Editing a nanobody against a CENP-V/GFA domain-containing protein

The target is a CENP-V/GFA domain-containing protein from Pseudomonadota: MATTFSGGCLCGRVRYTCTAEPMMAGHCHCEDCRRSSGTGHSSHLAVSADHVSMTGTTKAYVRPSASGNPVTRAFCPECGAPVFSTNPTLPGLLFLRASSLDDLEVFKPQMHVWTMRAPTWDAPSGVLPAYDKMPPGM

The starting nanobody, numbered sequentially rather than by an antibody scheme, is: EVQLVESGGGLVQPGGSLRLSCAASGYTFSLLAMGWYRQAPGKGREFVAAIFFNGHAKYADSVKGRFTISRDNSKNTVYLQMNSLRAEDTAVYYCAAGESPEYAFQYWGQGTQVTVSS

Co-folded model of the target and the binder:
Amino acid sequence: MATTFSGGCLCGRVRYTCTAEPMMAGHCHCEDCRRSSGTGHSSHLAVSADHVSMTGTTKAYVRPSASGNPVTRAFCPECGAPVFSTNPTLPGLLFLRASSLDDLEVFKPQMHVWTMRAPTWDAPSGVLPAYDKMPPGM
Amino acid sequence: EVQLVESGGGLVQPGGSLRLSCAASGYTFSLLAMGWYRQAPGKGREFVAAIFFNGHAKYADSVKGRFTISRDNSKNTVYLQMNSLRAEDTAVYYCAAGESPEYAFQYWGQGTQVTVSS
């Protein structure tokens, strides 16, 4: 049976629907995720792009990951709300921002990653597994 | 530091099967994704399959229906069952693992050779 959920940006100009269950969901506290989300972390769910229909126009910002591969972050140019990102080494996947969901309970996070970078005011939940990435100075 | 060790490669006739394994060791990070890439001589590294922590999998079109990826989260081990092998499947197969939702795989194995020939 197909799963259907929807979401979009703040102003409604960018909208999407998805007919498949998310493949994974989690929080990331790394610096790029913090700066691109506007808080101390970002929250993502991965879906197959084959199951996503999107209307409206996003603008993209491309930044190399730590491995050097470009991560594309798409946001609504009118309201600035982030909507999704892509990574060419994981072809065919969209990483939707959980903040863009209409039904927030579609997001079922499995873990926090990069928690060594979490600020004290945005600490990882004690309910989920939490993982440091590297010691400081590495 | 995380280390990935592949095993299970070898020489096989067309139509045959192999099962690759890859065990992760080192720091105890939760591996959000594990997967397989391959590289034939003179070609770039190509995506084969990935499996996420919750068991969902993604396959390249060229292997869908013939290859099955699976993982054992308690052992941080990923497996690739390769059936109906063809000559074009000949390559070095690399295990990969990643810890972050948006980032590519950060850890790579040294590779295991798979050769499909008569």

All structures here are computed rather than measured, so read every effect on binding as a prediction.

What do N54S and E102G together do to the binder's affinity? They are predicted to lower it. In the starting design, N54 in CDR2 hydrogen-bonds to the backbone of target M23, while E102 in CDR3 lies against target H44, forms a salt bridge with R73 and hydrogen-bonds to S85 and N87. The edited binder cannot be placed reliably on the target, and neither edit can be blamed individually. The starting design remains the incumbent, the best so far.

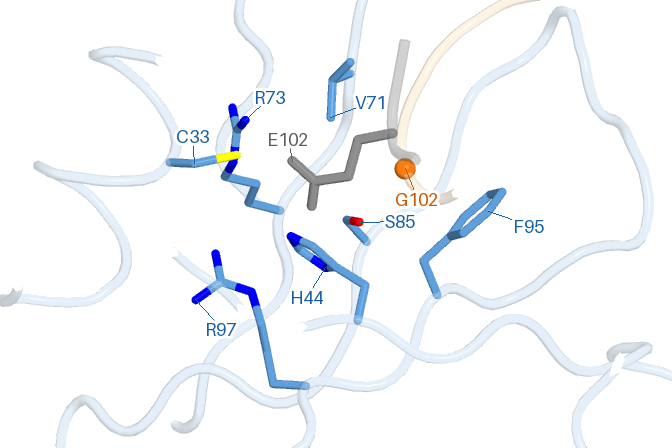
E102G near target H44, R73 and S85, with the old side chain in gray, the new residue in orange and target residues in blue. These views use one predicted model apiece and draw its polar contacts as dashes; a bond that most other predictions lack is treated as absent in the text.

Is binding lost with H56Y? Yes, predicted binding declines, and the edit is dropped. H56 in CDR2 rests against target M23. Tyrosine's larger ring may be awkward there, but the variant has no trustworthy bound structure to confirm that.

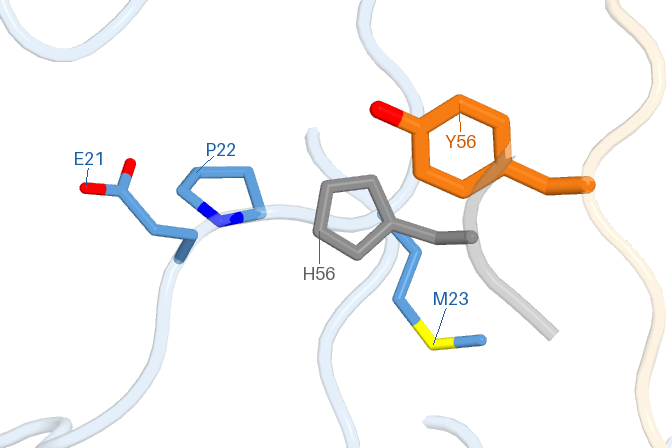
H56Y beside target E21, P22 and M23.

Does T28I make the binder less effective? No, it is predicted to be about equally effective, so the incumbent stays. T28 in CDR1 has no consistent contact with the target, and isoleucine only grazes target P135. A more hydrophobic side chain probably gains little where there is so little surface to bury.

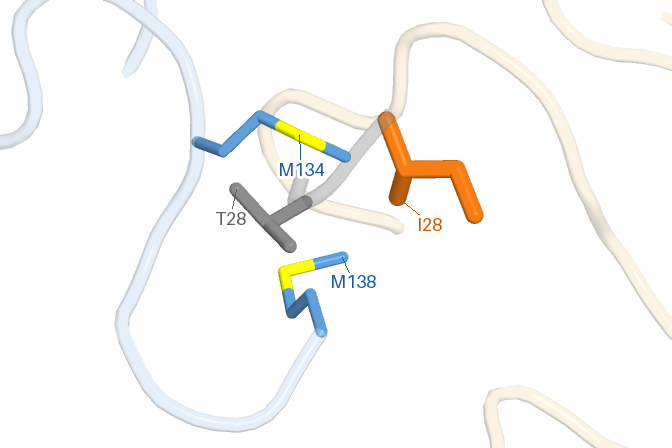
T28I with target M134 and M138.

Does binding rise after L32M and F53W? No, it is predicted to fall, and both edits are discarded. L32 in CDR1 sits against target M24 and M111, and F53 in CDR2 shares M111. A longer, more flexible chain and a bigger ring could disturb this hydrophobic patch, but no convincing complex emerges, and the round cannot separate their effects.

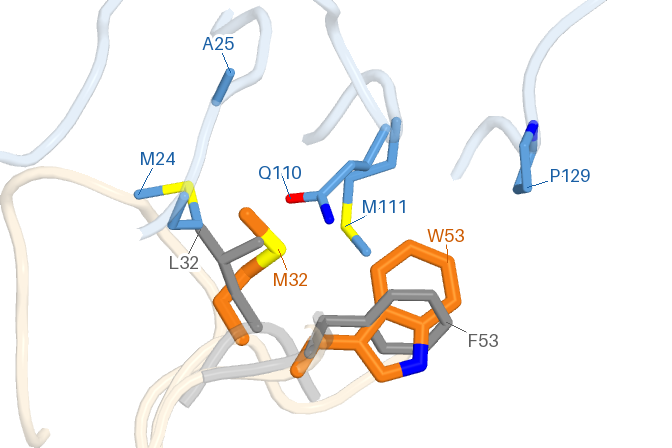
L32M and F53W near target M24, Q110 and M111.

What is the net effect of P101F? A predicted gain in binding, making this the new incumbent. P101 in CDR3 contacts target M24, C28, H44 and V113. Phenylalanine keeps H44 and V113 and trades the others for A25 and G26, small residues that plausibly leave room for a broad, flat ring. Elsewhere, binder F52 reaches target A46, and binder N54 adds contact with target M24 and a hydrogen bond to Q110, so some of the benefit may come from better seating of CDR2.

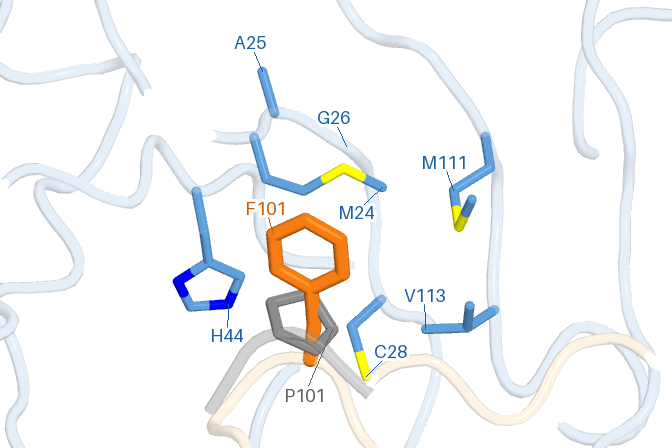
P101F among target M24, A25, G26, C28, H44 and V113.

How does F101L affect binding? It leaves predicted binding essentially unchanged, and F101 stays. Leucine retains target A25 and H44 and exchanges G26 and V113 for M24 and F95. The result holds even though binder K58 loses a hydrogen bond to target S48 and binder E99 loses its salt bridge to target K133. This suggests that hydrophobic bulk matters more than aromaticity at position 101.

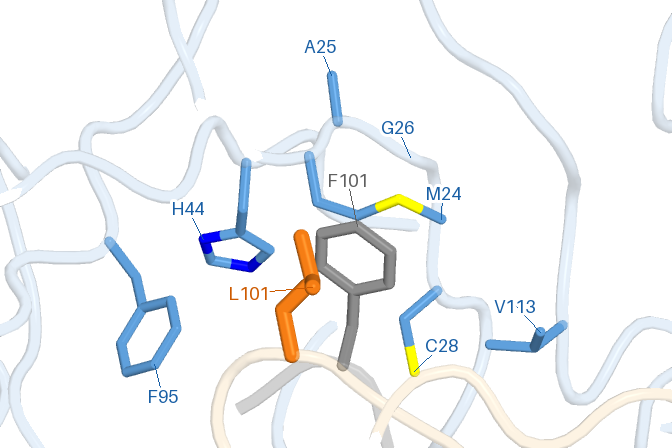
F101L among target M24, A25, H44, F95 and V113.

What does F105W do to affinity? It lowers predicted affinity sharply and is rejected. F105 in CDR3 nestles against target T89 and L90, while its backbone hydrogen-bonds to target N69 and T89. Tryptophan may be too large to fit without displacing that backbone, though this is an inference, since the variant finds no dependable binding position.

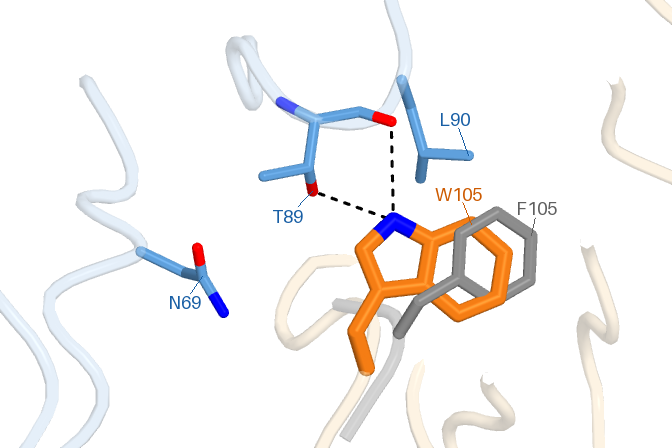
F105W beside target N69, T89 and L90.

Is binding lost with Y103R and Y107F? No, predicted binding improves, and both CDR3 edits enter the incumbent. Going into this round, Y103 only brushes target N87 and T89. Arginine extends to target S65 and W114, and its backbone hydrogen-bonds to N87. Position 107 goes from a glancing touch on target K133 to no lasting contact, and binder F105 loses its backbone bond to target N69. The new contacts lie at 103, but neither edit is tried alone, so the credit belongs to the pair.

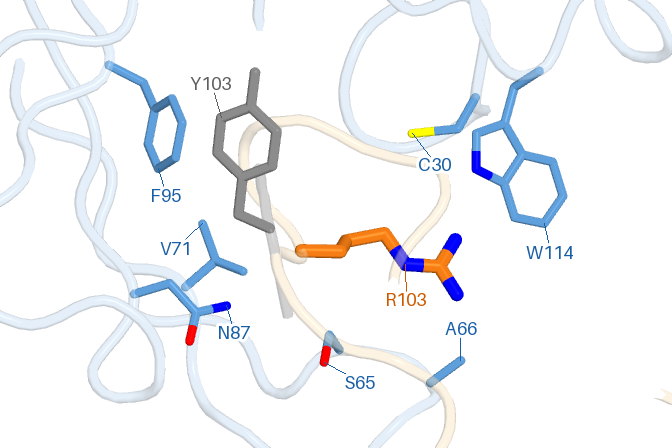
Y103R with target S65, N87 and W114.

Does the reversion F101P make the binder less effective? Yes, it is predicted to be far less effective, so F101 is retained. The phenylalanine spans target A25, G26, H44, F95 and V113, whereas proline reaches only M24 and H44. Binder L32 and N54 also lose target M24, and binder F52 loses target A46, although binder E102 picks up target F95. Compact, rigid proline apparently underfills this site and unsettles the neighboring loops.

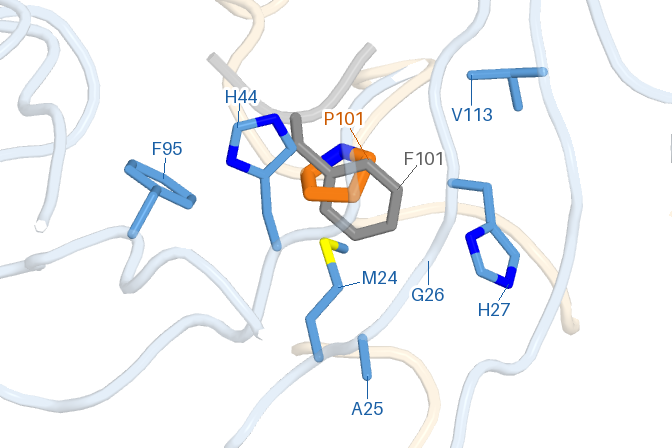
F101P among target M24, A25, G26, H44, F95 and V113.

Does binding rise after A104L? No, modeled binding falls, and alanine stays. A104 in CDR3 tucks against target N87 and L90. Leucine keeps L90 and makes backbone hydrogen bonds to target N87 and T89, but its neighbors give up contacts. Binder R103 loses target S65 and its bond to N87, and binder F105 no longer rests against target T89. The extra bulk seems to rearrange the loop at a cost greater than the gain.

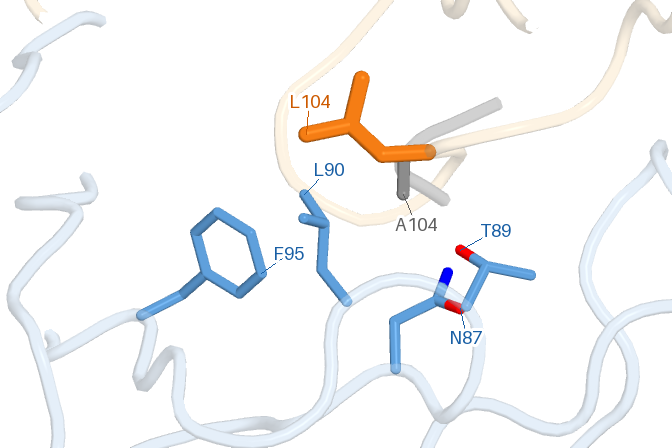
A104L near target N87, T89, L90 and F95.

What is the net effect of E99K? There is no meaningful change in predicted binding, and the incumbent stands. In these models, either side chain at this CDR3 position merely skims target V113 and W114. Binder S100 gains a hydrogen bond to target W114, while binder F105 loses its packing against target T89. Tolerance of a full charge reversal suggests that the charge here contributes little.

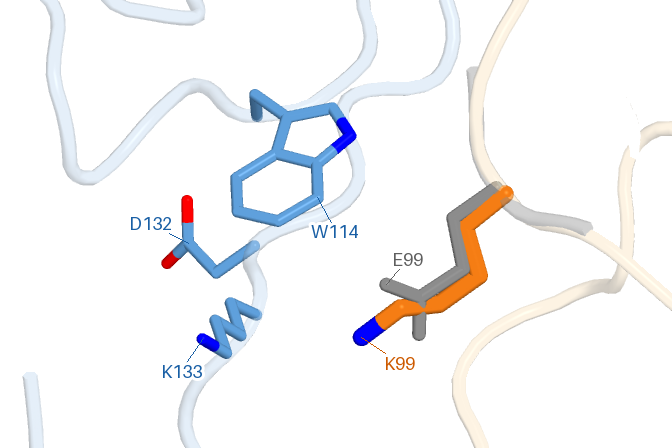
E99K near target W114, D132 and K133.

How does A57I affect binding? It is predicted to impair it and is not kept. Both alanine and isoleucine at this CDR2 position have only marginal contact with target M23. Nearby, however, binder F52 loses target A46, and binder N54 loses target M24 and its hydrogen bond to Q110. The branched side chain may shift CDR2, outweighing a new contact between binder R103 and target C30.

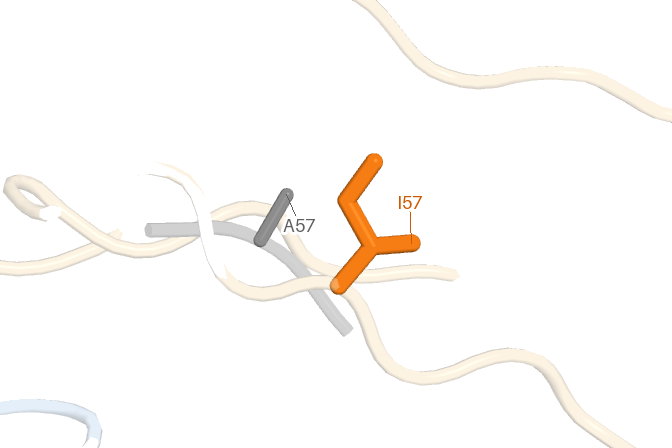
A57I, with no target residue close enough to be drawn.

What does L32G do to affinity? It lowers computed affinity, so leucine remains. L32 bridges target M24 and M111, while glycine keeps only a faint contact with M24. Binder N54 again loses target M24 and Q110, and binder R103 loses its bond to target N87, although binder E102 gains one to target H44. Leucine is a natural partner for greasy methionines, and removing it probably leaves a gap.

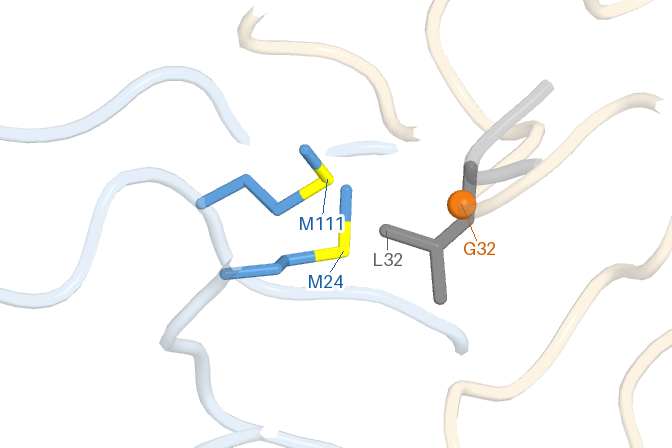
L32G beside target M24 and M111.

Is binding lost with F52M? Yes, predicted binding declines steeply, and the edit is dropped. F52 in CDR2 sits in a hydrophobic patch formed by target M23, M24, A46 and L93. The methionine variant yields no reliable bound arrangement. Since methionine is also hydrophobic, the patch may need the breadth and rigidity of a ring.

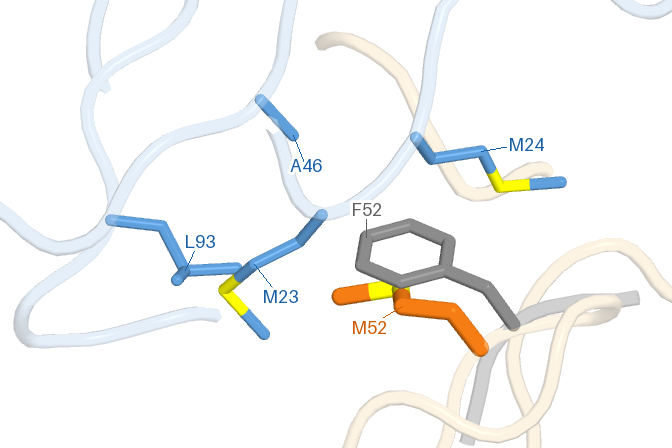
F52M among target M23, M24, A46 and L93.

Do K58V and E102Q make the binder less effective? Yes, far less by prediction, and neither is kept. In CDR2, K58 lies along target G92 and L93, while valine meets M23 and L93. Glutamine at 102 keeps the hydrogen bonds to target S85 and N87, adds one to H44 and touches F95, but cannot form glutamate's salt bridges with R73 and R97. Binder R103 also loses target S65, and binder A104 loses target N87 and L90. The lost charge is a tempting explanation, but this paired change does not isolate it.

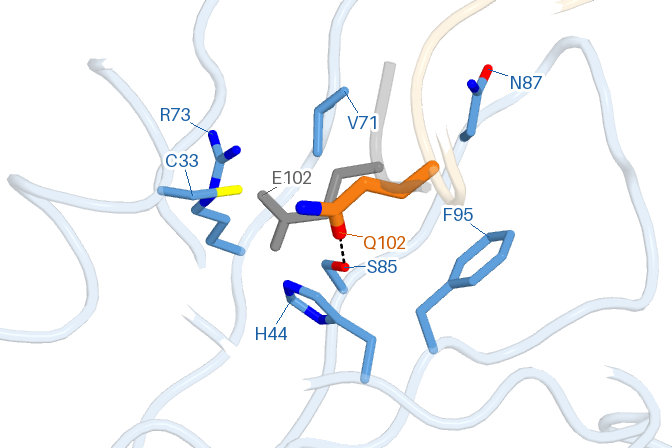
E102Q near target H44, R73, S85, N87 and F95.

Does binding rise after E102G alone? Yes, it is predicted to rise, and the variant becomes the incumbent. Glycine gives up the salt bridges and the contacts with target H44, V71, S85 and N87, and instead hydrogen-bonds to target R73 through its backbone. Binder F52 gains target L90 and F95, and binder F101 trades target A25 for H27, while binder R103 and A104 lose their packing against target S65 and N87, respectively.

A small, flexible residue may let the aromatic side chains settle more favorably, and it avoids the cost of stripping water from a charged group. The same edit was part of a predicted loss in the first round, but there it came with N54S and a different CDR3, either of which could explain the contrast.

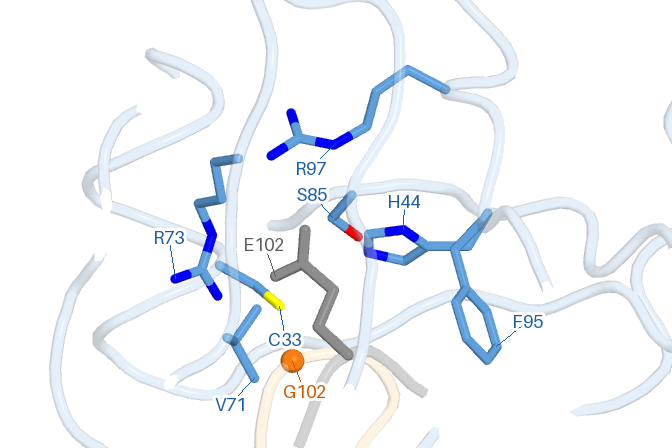
E102G near target H44, V71, R73, S85 and R97.

What is the net effect of K58Y? A gain in predicted binding, and the edit is carried forward. Lysine hydrogen-bonds to target S48 and lies along G92 and L93. Tyrosine instead presses against target M23, L90 and L93 and hydrogen-bonds to the backbone of L90 and P91. It appears to suit both features of this surface, offering a ring to the hydrophobic side chains and a hydroxyl to the backbone. Binder Y27 also gains target M134, and binder A104 gains target P88.

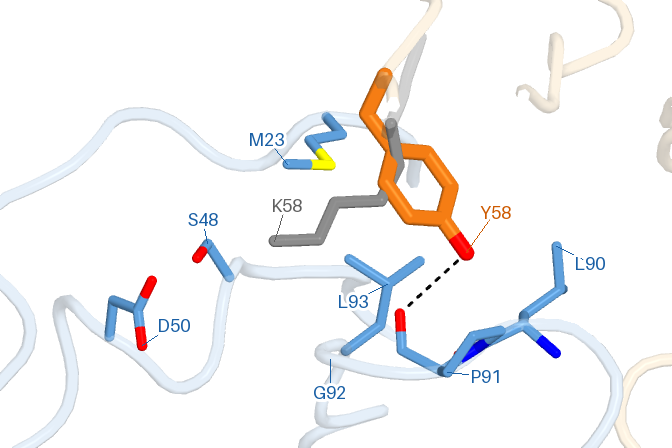
K58Y among target M23, S48, L90, P91 and L93.

The best design overall carries K58Y, P101F, E102G, Y103R and Y107F. It is predicted to bind far better than the starting nanobody, with moderate confidence in the modeled interface.

Its sequence is: EVQLVESGGGLVQPGGSLRLSCAASGYTFSLLAMGWYRQAPGKGREFVAAIFFNGHAYYADSVKGRFTISRDNSKNTVYLQMNSLRAEDTAVYYCAAGESFGRAFQFWGQGTQVTVSS

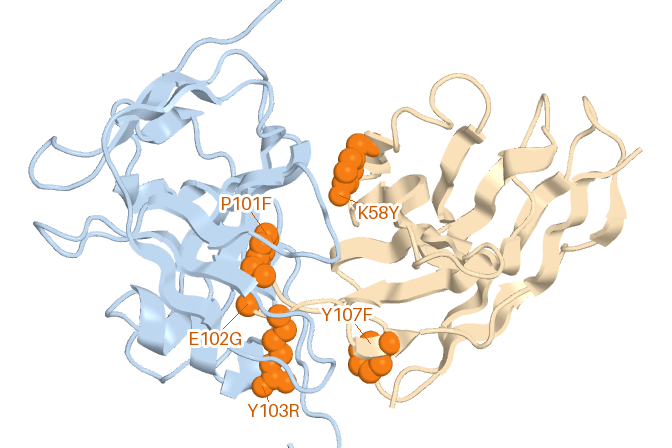
The final complex, with the target in pale blue, the binder in pale orange and the side chains that differ from the start as orange spheres.

For this target, the predictions favor well-fitted hydrophobic side chains at a few binder positions. F52 covers the target patch around M23, M24, A46 and L93, and Y58 extends that coverage while bonding to the target backbone. Position 101 calls for a substantial hydrophobic group near target H44 and F95, with leucine doing about as well as phenylalanine where they were compared. Binder L32 against target M111 and binder F105 against target T89 and L90 are both worth preserving.

Between the CDR3 aromatics, the models favor small residues at 102 and 104, along with hydrogen bonds from the loop's backbone to target R73, N87 and T89. Arginine at 103 is favored in combination with phenylalanine at 107. Salt bridges look less important than fit, since the charge at 99 can be reversed and the glutamate at 102 can give way to glycine.

The predictions argue against proline at 101, methionine at 52 and glycine at 32, and against the bulkier replacements tried at 56, 57, 104 and 105. They also caution against dismissing a position after a paired edit fares poorly: positions 58 and 102 each appear in a losing pair, and each yields a predicted gain from a single edit.